# Designing a nanobody against a DUF2262 domain-containing protein

The target is a DUF2262 domain-containing protein from Betaproteobacteria.

Target sequence: MFDFLRQRRFEDSELGQFTRVRTMWFPVKTQDCLCVSMEGGKEQPSSEVVEVARRLLREPNHLVQAAESFVRSHDGAQEFIAGHGELVCDGFTVYESGKFSVEFSLTGWADAMITVPFEGSEPCAVSLGD

Starting nanobody, numbered sequentially along the chain: QVQLVETGGGLVQAGGSLRLSCAASGNIVIIYWMGWFRQAPGKQRELVAAITSSGRLIYADSVKGRFTISRDNTKGSVYLQMNSLKPEDTAVYYCAARLVTLDVEKKAYWGRGTQVTVSS

Structure prediction before any mutation:
């Protein structure tokens, strides 16, 4: 763990504590809930971004299921994940725009990243990277 | 530097039990999931069990009902209780985690592995 004197901290009464890594605010402790990461400036994420994060964590399951179904039906993603283990949901990313994505990883491919941006409540694309 | 260290492997007779432990250390901000993978000679590495940050448990069909994954969030540790072991469970068992450090936004890390051998 990094020395707490060197970590920037933001605390939200619903979401808990976050620290900043580059341009993103990450939750500090695992609390048996899905993780939500937020784009934000050096001091804190905007109030709009925080409110999106709160809404996502109140009822996350249908969004995660929709994103997973979208990935499994996407031709390019099917080829990307074939033979590389299980999809694991890492949680959400909320962007400064107020939009969000669902993030997945693959257990069989250490550096693979699968990002599913949403428009409203609907997945709209799949971004594949490694 | 992030390190994942496995312990608890060894030789055991069929029907026996082993408990594997893995501790993660380093400048860790968050762990998205930790789990156990195994690789037998000539086979592809396969998922055995994983536990996500939300507490979801994932098991390979071949180990359901025999293996139990658990964790200690305060220590960054994950455990695999392996009961009713079979010769087919013989493999090198690797701890793995997907996590963020203070220097890297998200990456998977792997331990060096621990040998589990189940004799008939």
């Amino acid at each position: 763990m990094f020395d707490f004197l060197r970590q920037r901290r933001f605390e939200d009464s619903e979401l808990g504590q976050f620290t900043r890594v580059r341009t993103m605010w990450f939750p500090v402790k695992t609390q048996d809930c899905l993780c939500v990461s937020m784009e934000g400036g050096k001091e804190q994420p905007s109030s709009e971004v925080v409110e999106v994060a709160r809404r996502l964590l109140r009822e996350p399951n249908h969004l995660v299921q929709a994103a997973e179904s979208f990935v499994r039906s996407h031709d390019g993603a099917q080829e990307f994940i074939a033979g590389h283990g299980e999809l694991v949901c890492d949680g959400f990313t909320v962007y400064e725009s107020g939009k969000f994505s669902v993030e997945f990883s693959l257990t069989g491919w250490a550096d693979a990243m699968i990002t599913v941006p949403f428009e409203g409540s609907e997945p709209c694309a799949v971004s594949l990277g490694d | 530097q992030v390190q994942l260290v496995e312990t608890g492997g060894g030789l055991v007779q069929a029907g026996g039990s082993l408990r594997l432990s893995c501790a993660a250390s380093g400048n860790i901000v968050i762990i998205y999931w930790m789990g156990w993978f195994r690789q037998a000679p000539g086979k592809q590495r396969e998922l055995v069990a994983a536990i996500t940050s939300s507490g979801r448990l994932i098991y390979a069909d071949s180990v359901k009902g025999r293996f139990t994954i658990s964790r200690d969030n305060t220590k960054g540790s994950v455990y695999l209780q392996m009961n009713s072991l079979k010769p087919e469970d013989t493999a090198v068992y690797y701890c793995a985690a997907r996590l963020v450090t203070l220097d890297v936004e998200k990456k998977a890390y792997w331990g060096r592995g621990t040998q589990v051998t189940v004799s008939s």

Every structure and effect described here is computed rather than measured.

## CDR1 and CDR3 around target D90

Step 1. With I30->F/Y32->P/R98->K applied, predicted binding is greatly reduced. In the parent, I30 rests on target P27 and C35, Y32 rests on target C35 and D90, and R98 forms a salt bridge with that aspartate. The variant has no reliable pose, so the loss cannot be traced to one mutation.

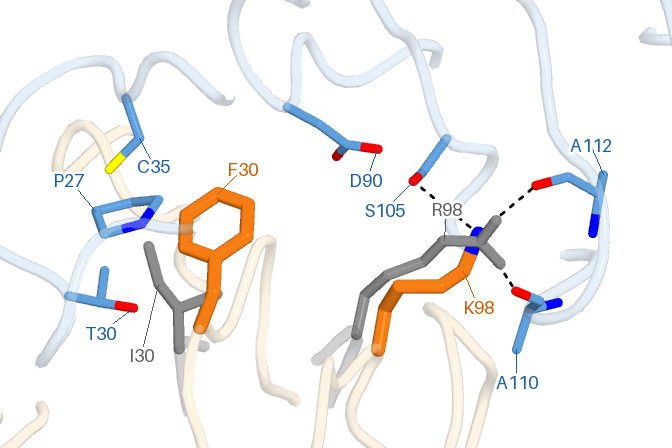
R98->K and I30->F near target P27, C35, D90 and S105, with old side chains in gray, new ones in orange and target residues in blue. Throughout, dashed lines are the polar contacts of just the one model drawn; the text counts only contacts that most of the models share.

Step 2. In the model, G26->L/K106->Q appears to compromise binding. Leucine finds no stable partner, and neutral glutamine gives up the salt bridge from K106 to target D90. That loss may explain the decline, although binder R56 gains a bridge to target E86.

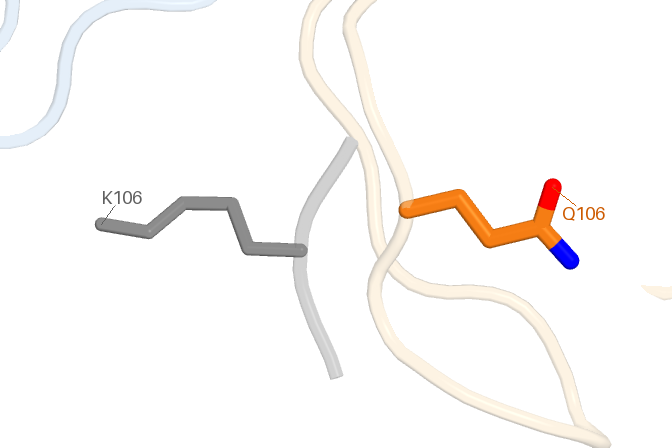
K106->Q, with the old binder laid onto the new pose and no target residue close enough to draw.

Step 3. The I31->L/L102->I variant's predicted affinity sinks below the parent's. Position 31, previously without a stable contact, now grazes target T30. Position 102 trades light contact with target Q7 and V21 for packing on F4. These contacts do not explain the decline.

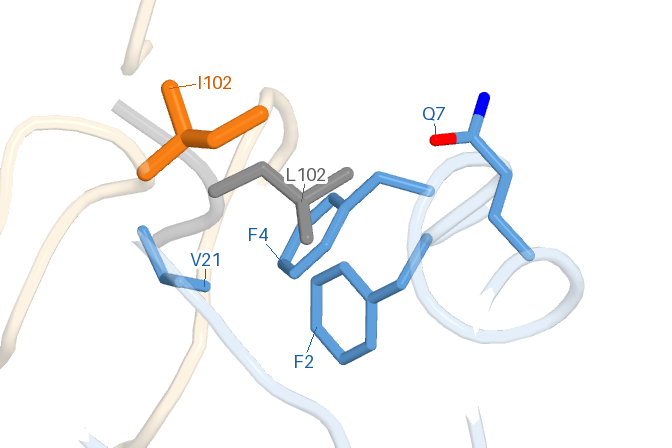
L102->I near target F2, F4, Q7 and V21.

Step 4. For R98->T/A108->S, modelled binding gets much worse. R98 reaches target D90, S105 and the backbone of A110 and A112, whereas the short, uncharged threonine only brushes A110. Serine at 108 keeps its packing on target A110 and adds a hydrogen bond to its backbone, so the lost arginine network is the likelier cause.

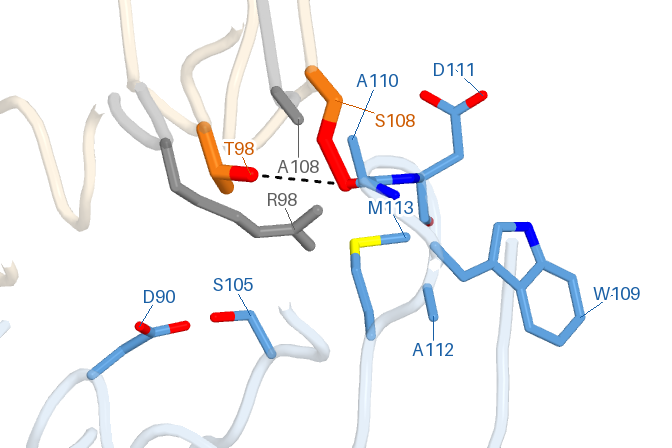
R98->T and A108->S near target D90, S105, A110 and A112.

Step 5. With G26->Q/R98->G applied, binding is expected to fall sharply. No reliable pose emerges. Binder G26 only skims target M1 in the parent, so the stronger suspect is again position 98, where glycine offers neither charge nor reach.

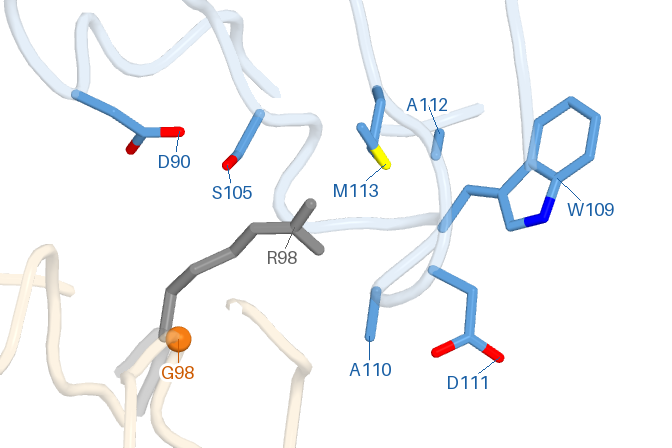
R98->G near target D90, S105, A110 and A112.

Step 6. According to the prediction, W33->K/R98->K/L102->E weakens binding. K33 retains the tryptophan's hydrogen bond to target S105 but loses its packing on V88 and T107. K98 still bonds to the backbone of target A110 and A112, yet misses D90, so keeping the charge does not guarantee keeping the salt bridge. E102 remains as peripheral as the leucine.

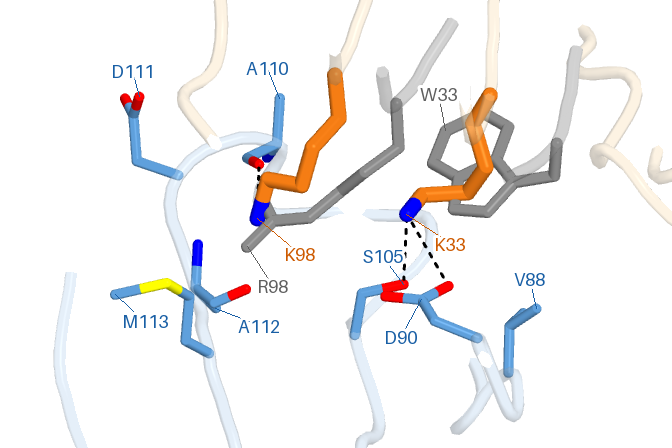
R98->K and W33->K near target V88, D90, S105, A110 and A112.

Step 7. The Y32->A/T101->R/L102->G variant's computed affinity drops far below the parent's, and its pose is uncertain. Binder T101 and L102 make only glancing contacts in the parent. Removing the Y32 ring from target C35 and D90 therefore plausibly matters most, though it is not tested alone.

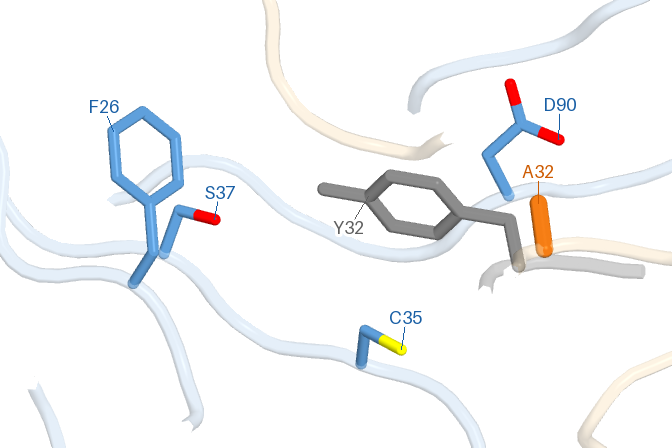
Y32->A near target F26, C35, S37 and D90.

## CDR3 near target V21 and F26

Step 8. For T52->A/E105->L, predicted binding gets better. Glutamate at 105 packs only against target R22, while leucine also covers V21 and F26, a nonpolar surface that should suit it better than a carboxylate. Position 52 grazes target V88 before and after, and binder R56 gains a hydrogen bond to the backbone of target L87. The leucine is the likelier contributor, and both mutations pass into the new parent.

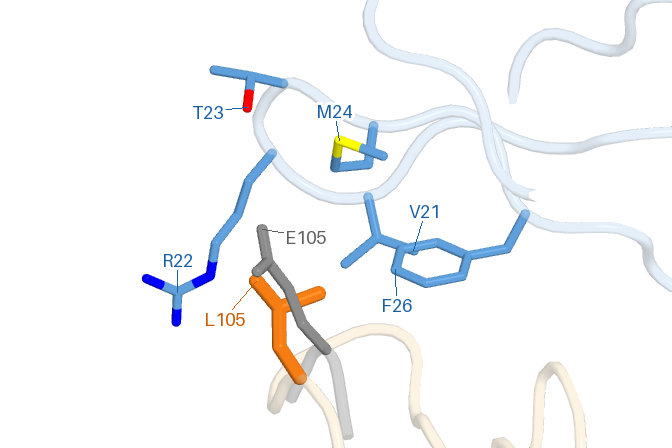
E105->L near target V21, R22 and F26.

Step 9. With R98->K/K106->L applied, modelled binding is reduced. K98 hydrogen-bonds to target S105 and the backbone of A110 and A112, but lacks the arginine's bridge to D90. L106 only skims target D90 and M113, replacing a lysine that is itself loosely engaged in this parent. Binder W33 also slips off target V88 and T107. Leaving D90 without a salt bridge may be the main cost.

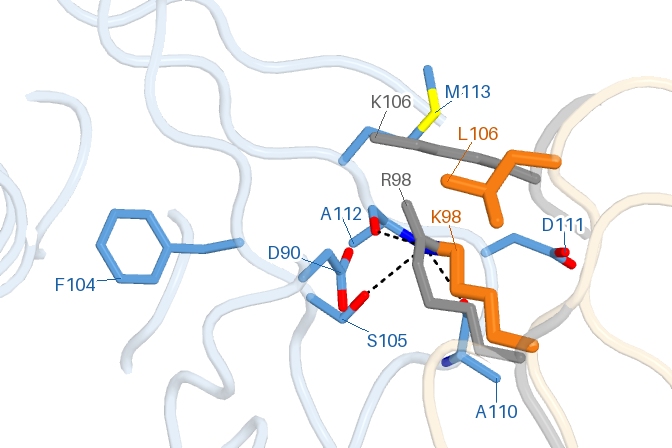
R98->K and K106->L near target D90, S105, A110 and M113.

Step 10. In the model, I28->P/I58->V/K106->Y appears to compromise binding severely. Tyrosine gains packing on target F26 and M113, position 58 stays on target E86, and position 28 still has no stable partner. Elsewhere, binder W33 leaves target V88 and binder S54 leaves target L34. Proline may distort CDR1, but the contacts do not clearly account for so large a loss.

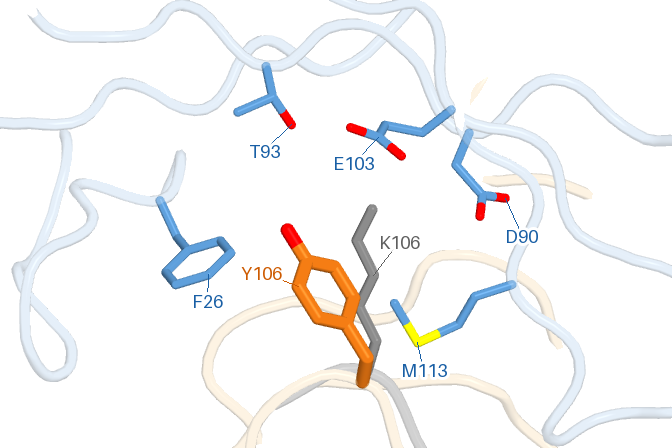
K106->Y near target F26, D90 and M113.

Step 11. The Y32->G/L102->F/D103->H variant's predicted affinity falls far below the parent's. Glycine loses the tyrosine's packing on target C35 and D90, histidine loses the backbone hydrogen bond between position 103 and target R22, and phenylalanine makes only faint contacts. The pose shifts, taking binder L105 off target V21 and R22. As in steps 1 and 7, a large loss accompanies replacement of Y32, suggesting that its ring helps seat the nanobody.

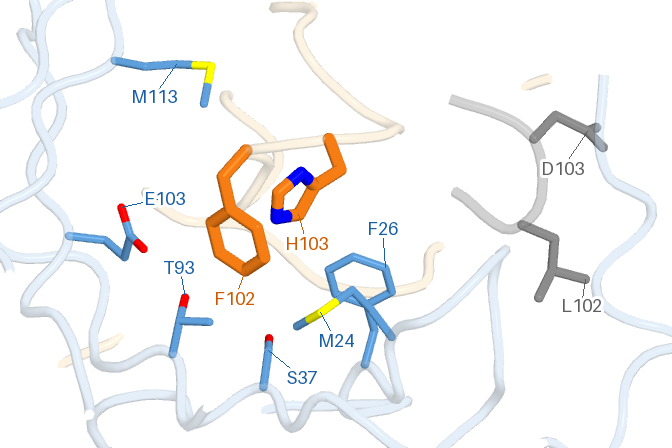
L102->F and D103->H near target F26, E103 and M113, with the old binder laid onto the new pose.

## CDR1 and CDR2 around target V88

Step 12. For W33->L/T101->S, computed binding improves. Leucine gives up the tryptophan's packing on target V88 and T107 and its hydrogen bond to S105, while position 101 still just grazes target V21. The gains lie nearby: binder Y32 bonds to target S37, binder I58 packs on target V88, and binder F37 moves from target T107 to G108. A smaller nonpolar residue at 33 may let its neighbors settle more favorably. Both mutations are carried forward.

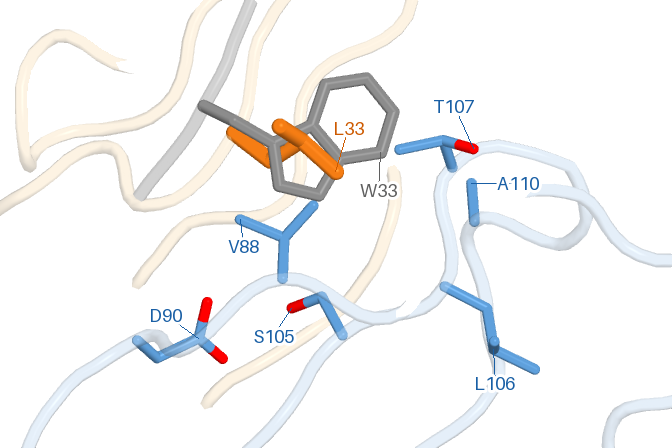
W33->L near target V88, S105, L106 and T107.

Step 13. With I58->M/A108->L applied, binding is predicted to weaken. Methionine keeps the isoleucine's contact with target V88 but loses T107. Leucine loses the alanine's packing on target A110 and D111, and binder W110 also leaves target A110. The larger residue at 108 may fit poorly against this loop.

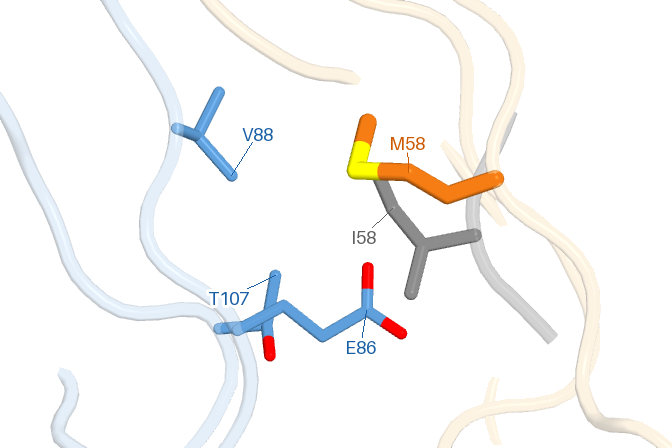
I58->M near target E86, V88 and T107.

Step 14. According to the prediction, A52->F/S53->L/S101->Y weakens binding greatly. F52 adds packing on target V88, S105 and T107, and L53 on target T30 and C35, while Y101 remains marginal. However, the backbone hydrogen bond between position 53 and target D32 disappears, binder I58 leaves target V88, and binder I30 leaves target C35. The added bulk seems to displace existing contacts.

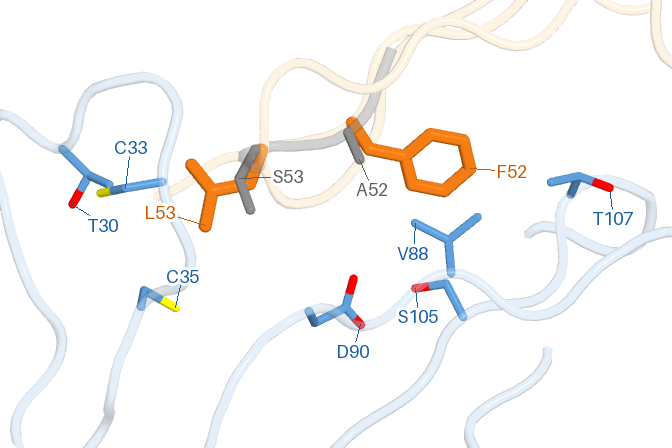
S53->L and A52->F near target T30, C35, V88 and T107.

## CDR1 and CDR3 near target F26 and M113

Step 15. The I30->V/R98->K/K106->L variant's predicted affinity rises above the parent's. Position 30 moves from target P27, T30 and C35 onto F26. L106 trades the lysine's salt bridge with target D90 for nonpolar packing on M113. K98 holds the bridge to D90, along with hydrogen bonds to target S105 and the A112 backbone.

The same two CDR3 mutations lower predicted binding in step 9, where K98 misses D90. Their effect appears to depend on context, which now includes binder V30, L33 and S101. This variant becomes the parent.

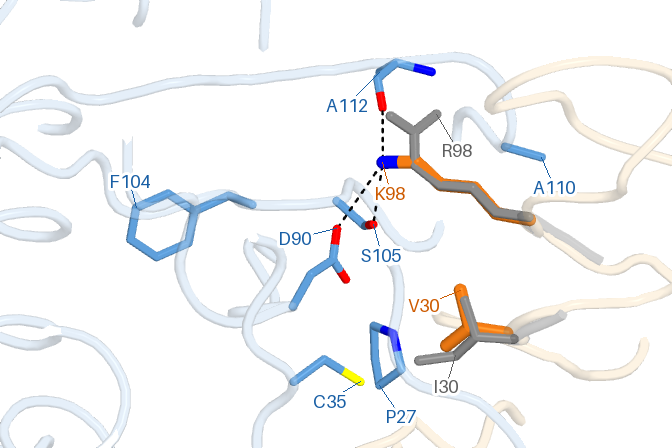
R98->K and I30->V near target P27, C35, D90, S105 and A112.

Step 16. For G55->I/L106->P, modelled binding gets worse. Isoleucine packs on target D32, which glycine only grazes, and proline exchanges target M113 for F26. Binder L102 leaves target F4, and binder L105 leaves target V21. Proline's rigid backbone may reshape CDR3, though replacing a glycine could also strain CDR2.

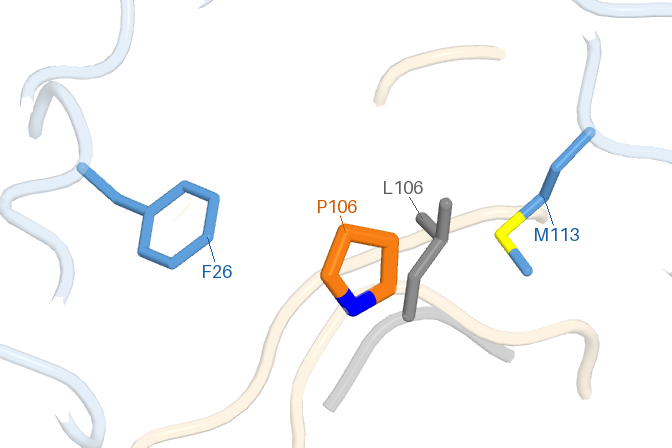
L106->P near target F26 and M113.

Step 17. With V100->I/A108->I applied, binding is expected to decline. Position 100 stays on target F26. Position 108 keeps packing on target D111 and gains W109, but loses A110 and its backbone hydrogen bond to D111. Binder V30 and Y32 also lose contact with target F26 and S37, respectively. Even modest extra bulk may disturb the fit.

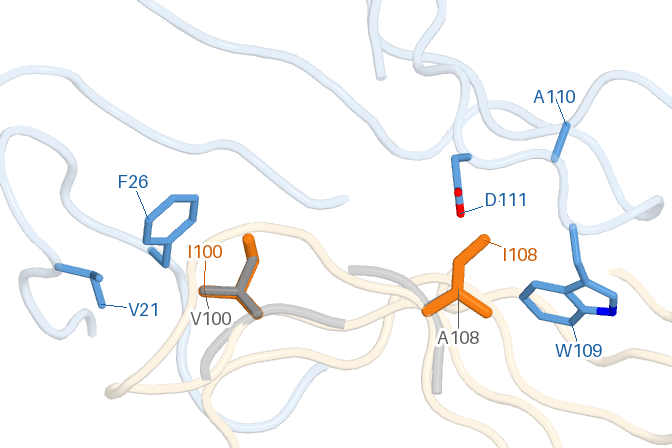
A108->I and V100->I near target F26, W109, A110 and D111.

Step 18. In the model, V30->I/K98->R/S101->T, which restores three starting residues, appears to compromise binding. I30 returns from target F26 to P27, T30 and C35. R98 keeps the bridge to target D90 and adds contacts with A110, while position 101 still grazes target V21. Binder L102 loses target F4. The smaller residues are favored as a set, but the contacts do not show which matters most.

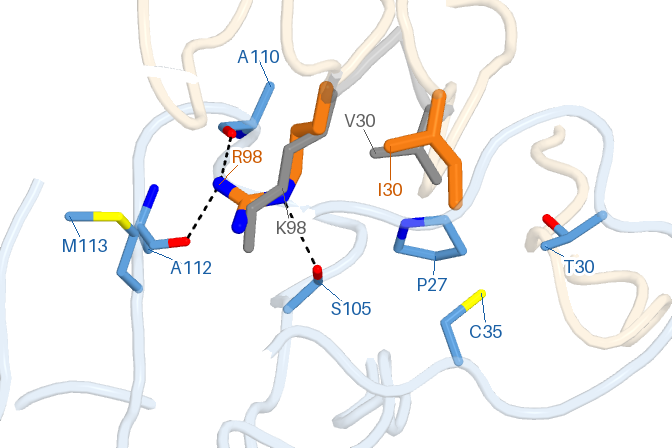
K98->R and V30->I near target P27, C35, S105, A110 and A112.

## What this target wants from a binder

The best design comes from step 15 and carries I30->V/W33->L/T52->A/R98->K/T101->S/E105->L/K106->L. Its interface is confidently modelled, and it is predicted to bind far better than the starting nanobody.

Final sequence: QVQLVETGGGLVQAGGSLRLSCAASGNIVVIYLMGWFRQAPGKQRELVAAIASSGRLIYADSVKGRFTISRDNTKGSVYLQMNSLKPEDTAVYYCAAKLVSLDVLLKAYWGRGTQVTVSS

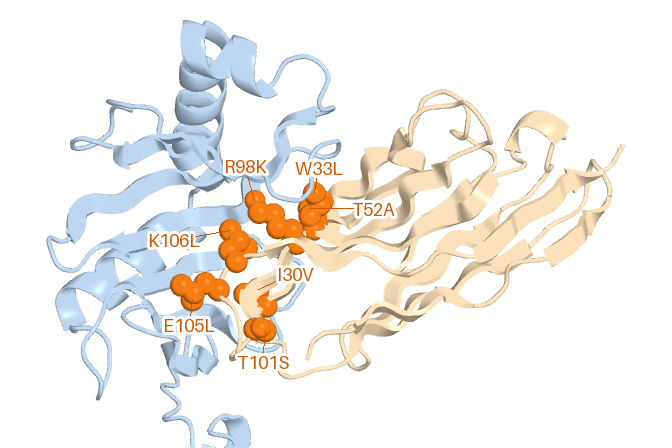
The final complex, with the target in pale blue, the binder in pale orange and side chains that differ from the start as orange spheres.

The predictions favor a long, positively charged side chain at binder position 98 that reaches target D90, S105 and the A112 backbone. Arginine or lysine can serve, provided the surrounding residues allow the salt bridge. Beside it, they favor tyrosine at 32, packed on target C35 and D90 and hydrogen-bonded to S37.

Around this polar center, they favor medium-sized nonpolar residues. Binder V29, V30, V100 and L105 gather on target F26, with L105 extending to V21 and R22. Binder L106 covers target M113, binder L102 meets target F4, and binder I58 rests on target V88 and T107. Leucine appears preferable to tryptophan at 33, and small residues suit 52, 53 and 108. Salt bridges from binder R56 to target E86 and from binder R71 to target D32 complete the modelled interface, although neither arginine is varied.

The predictions argue against short, uncharged residues at 98, replacing Y32, enlarging 52, 53 or 108, and introducing proline into the binding loops. Because every step combines mutations, these preferences for single positions remain inferences. Across the steps, a new contact often fails to improve predicted binding when established neighboring contacts are lost.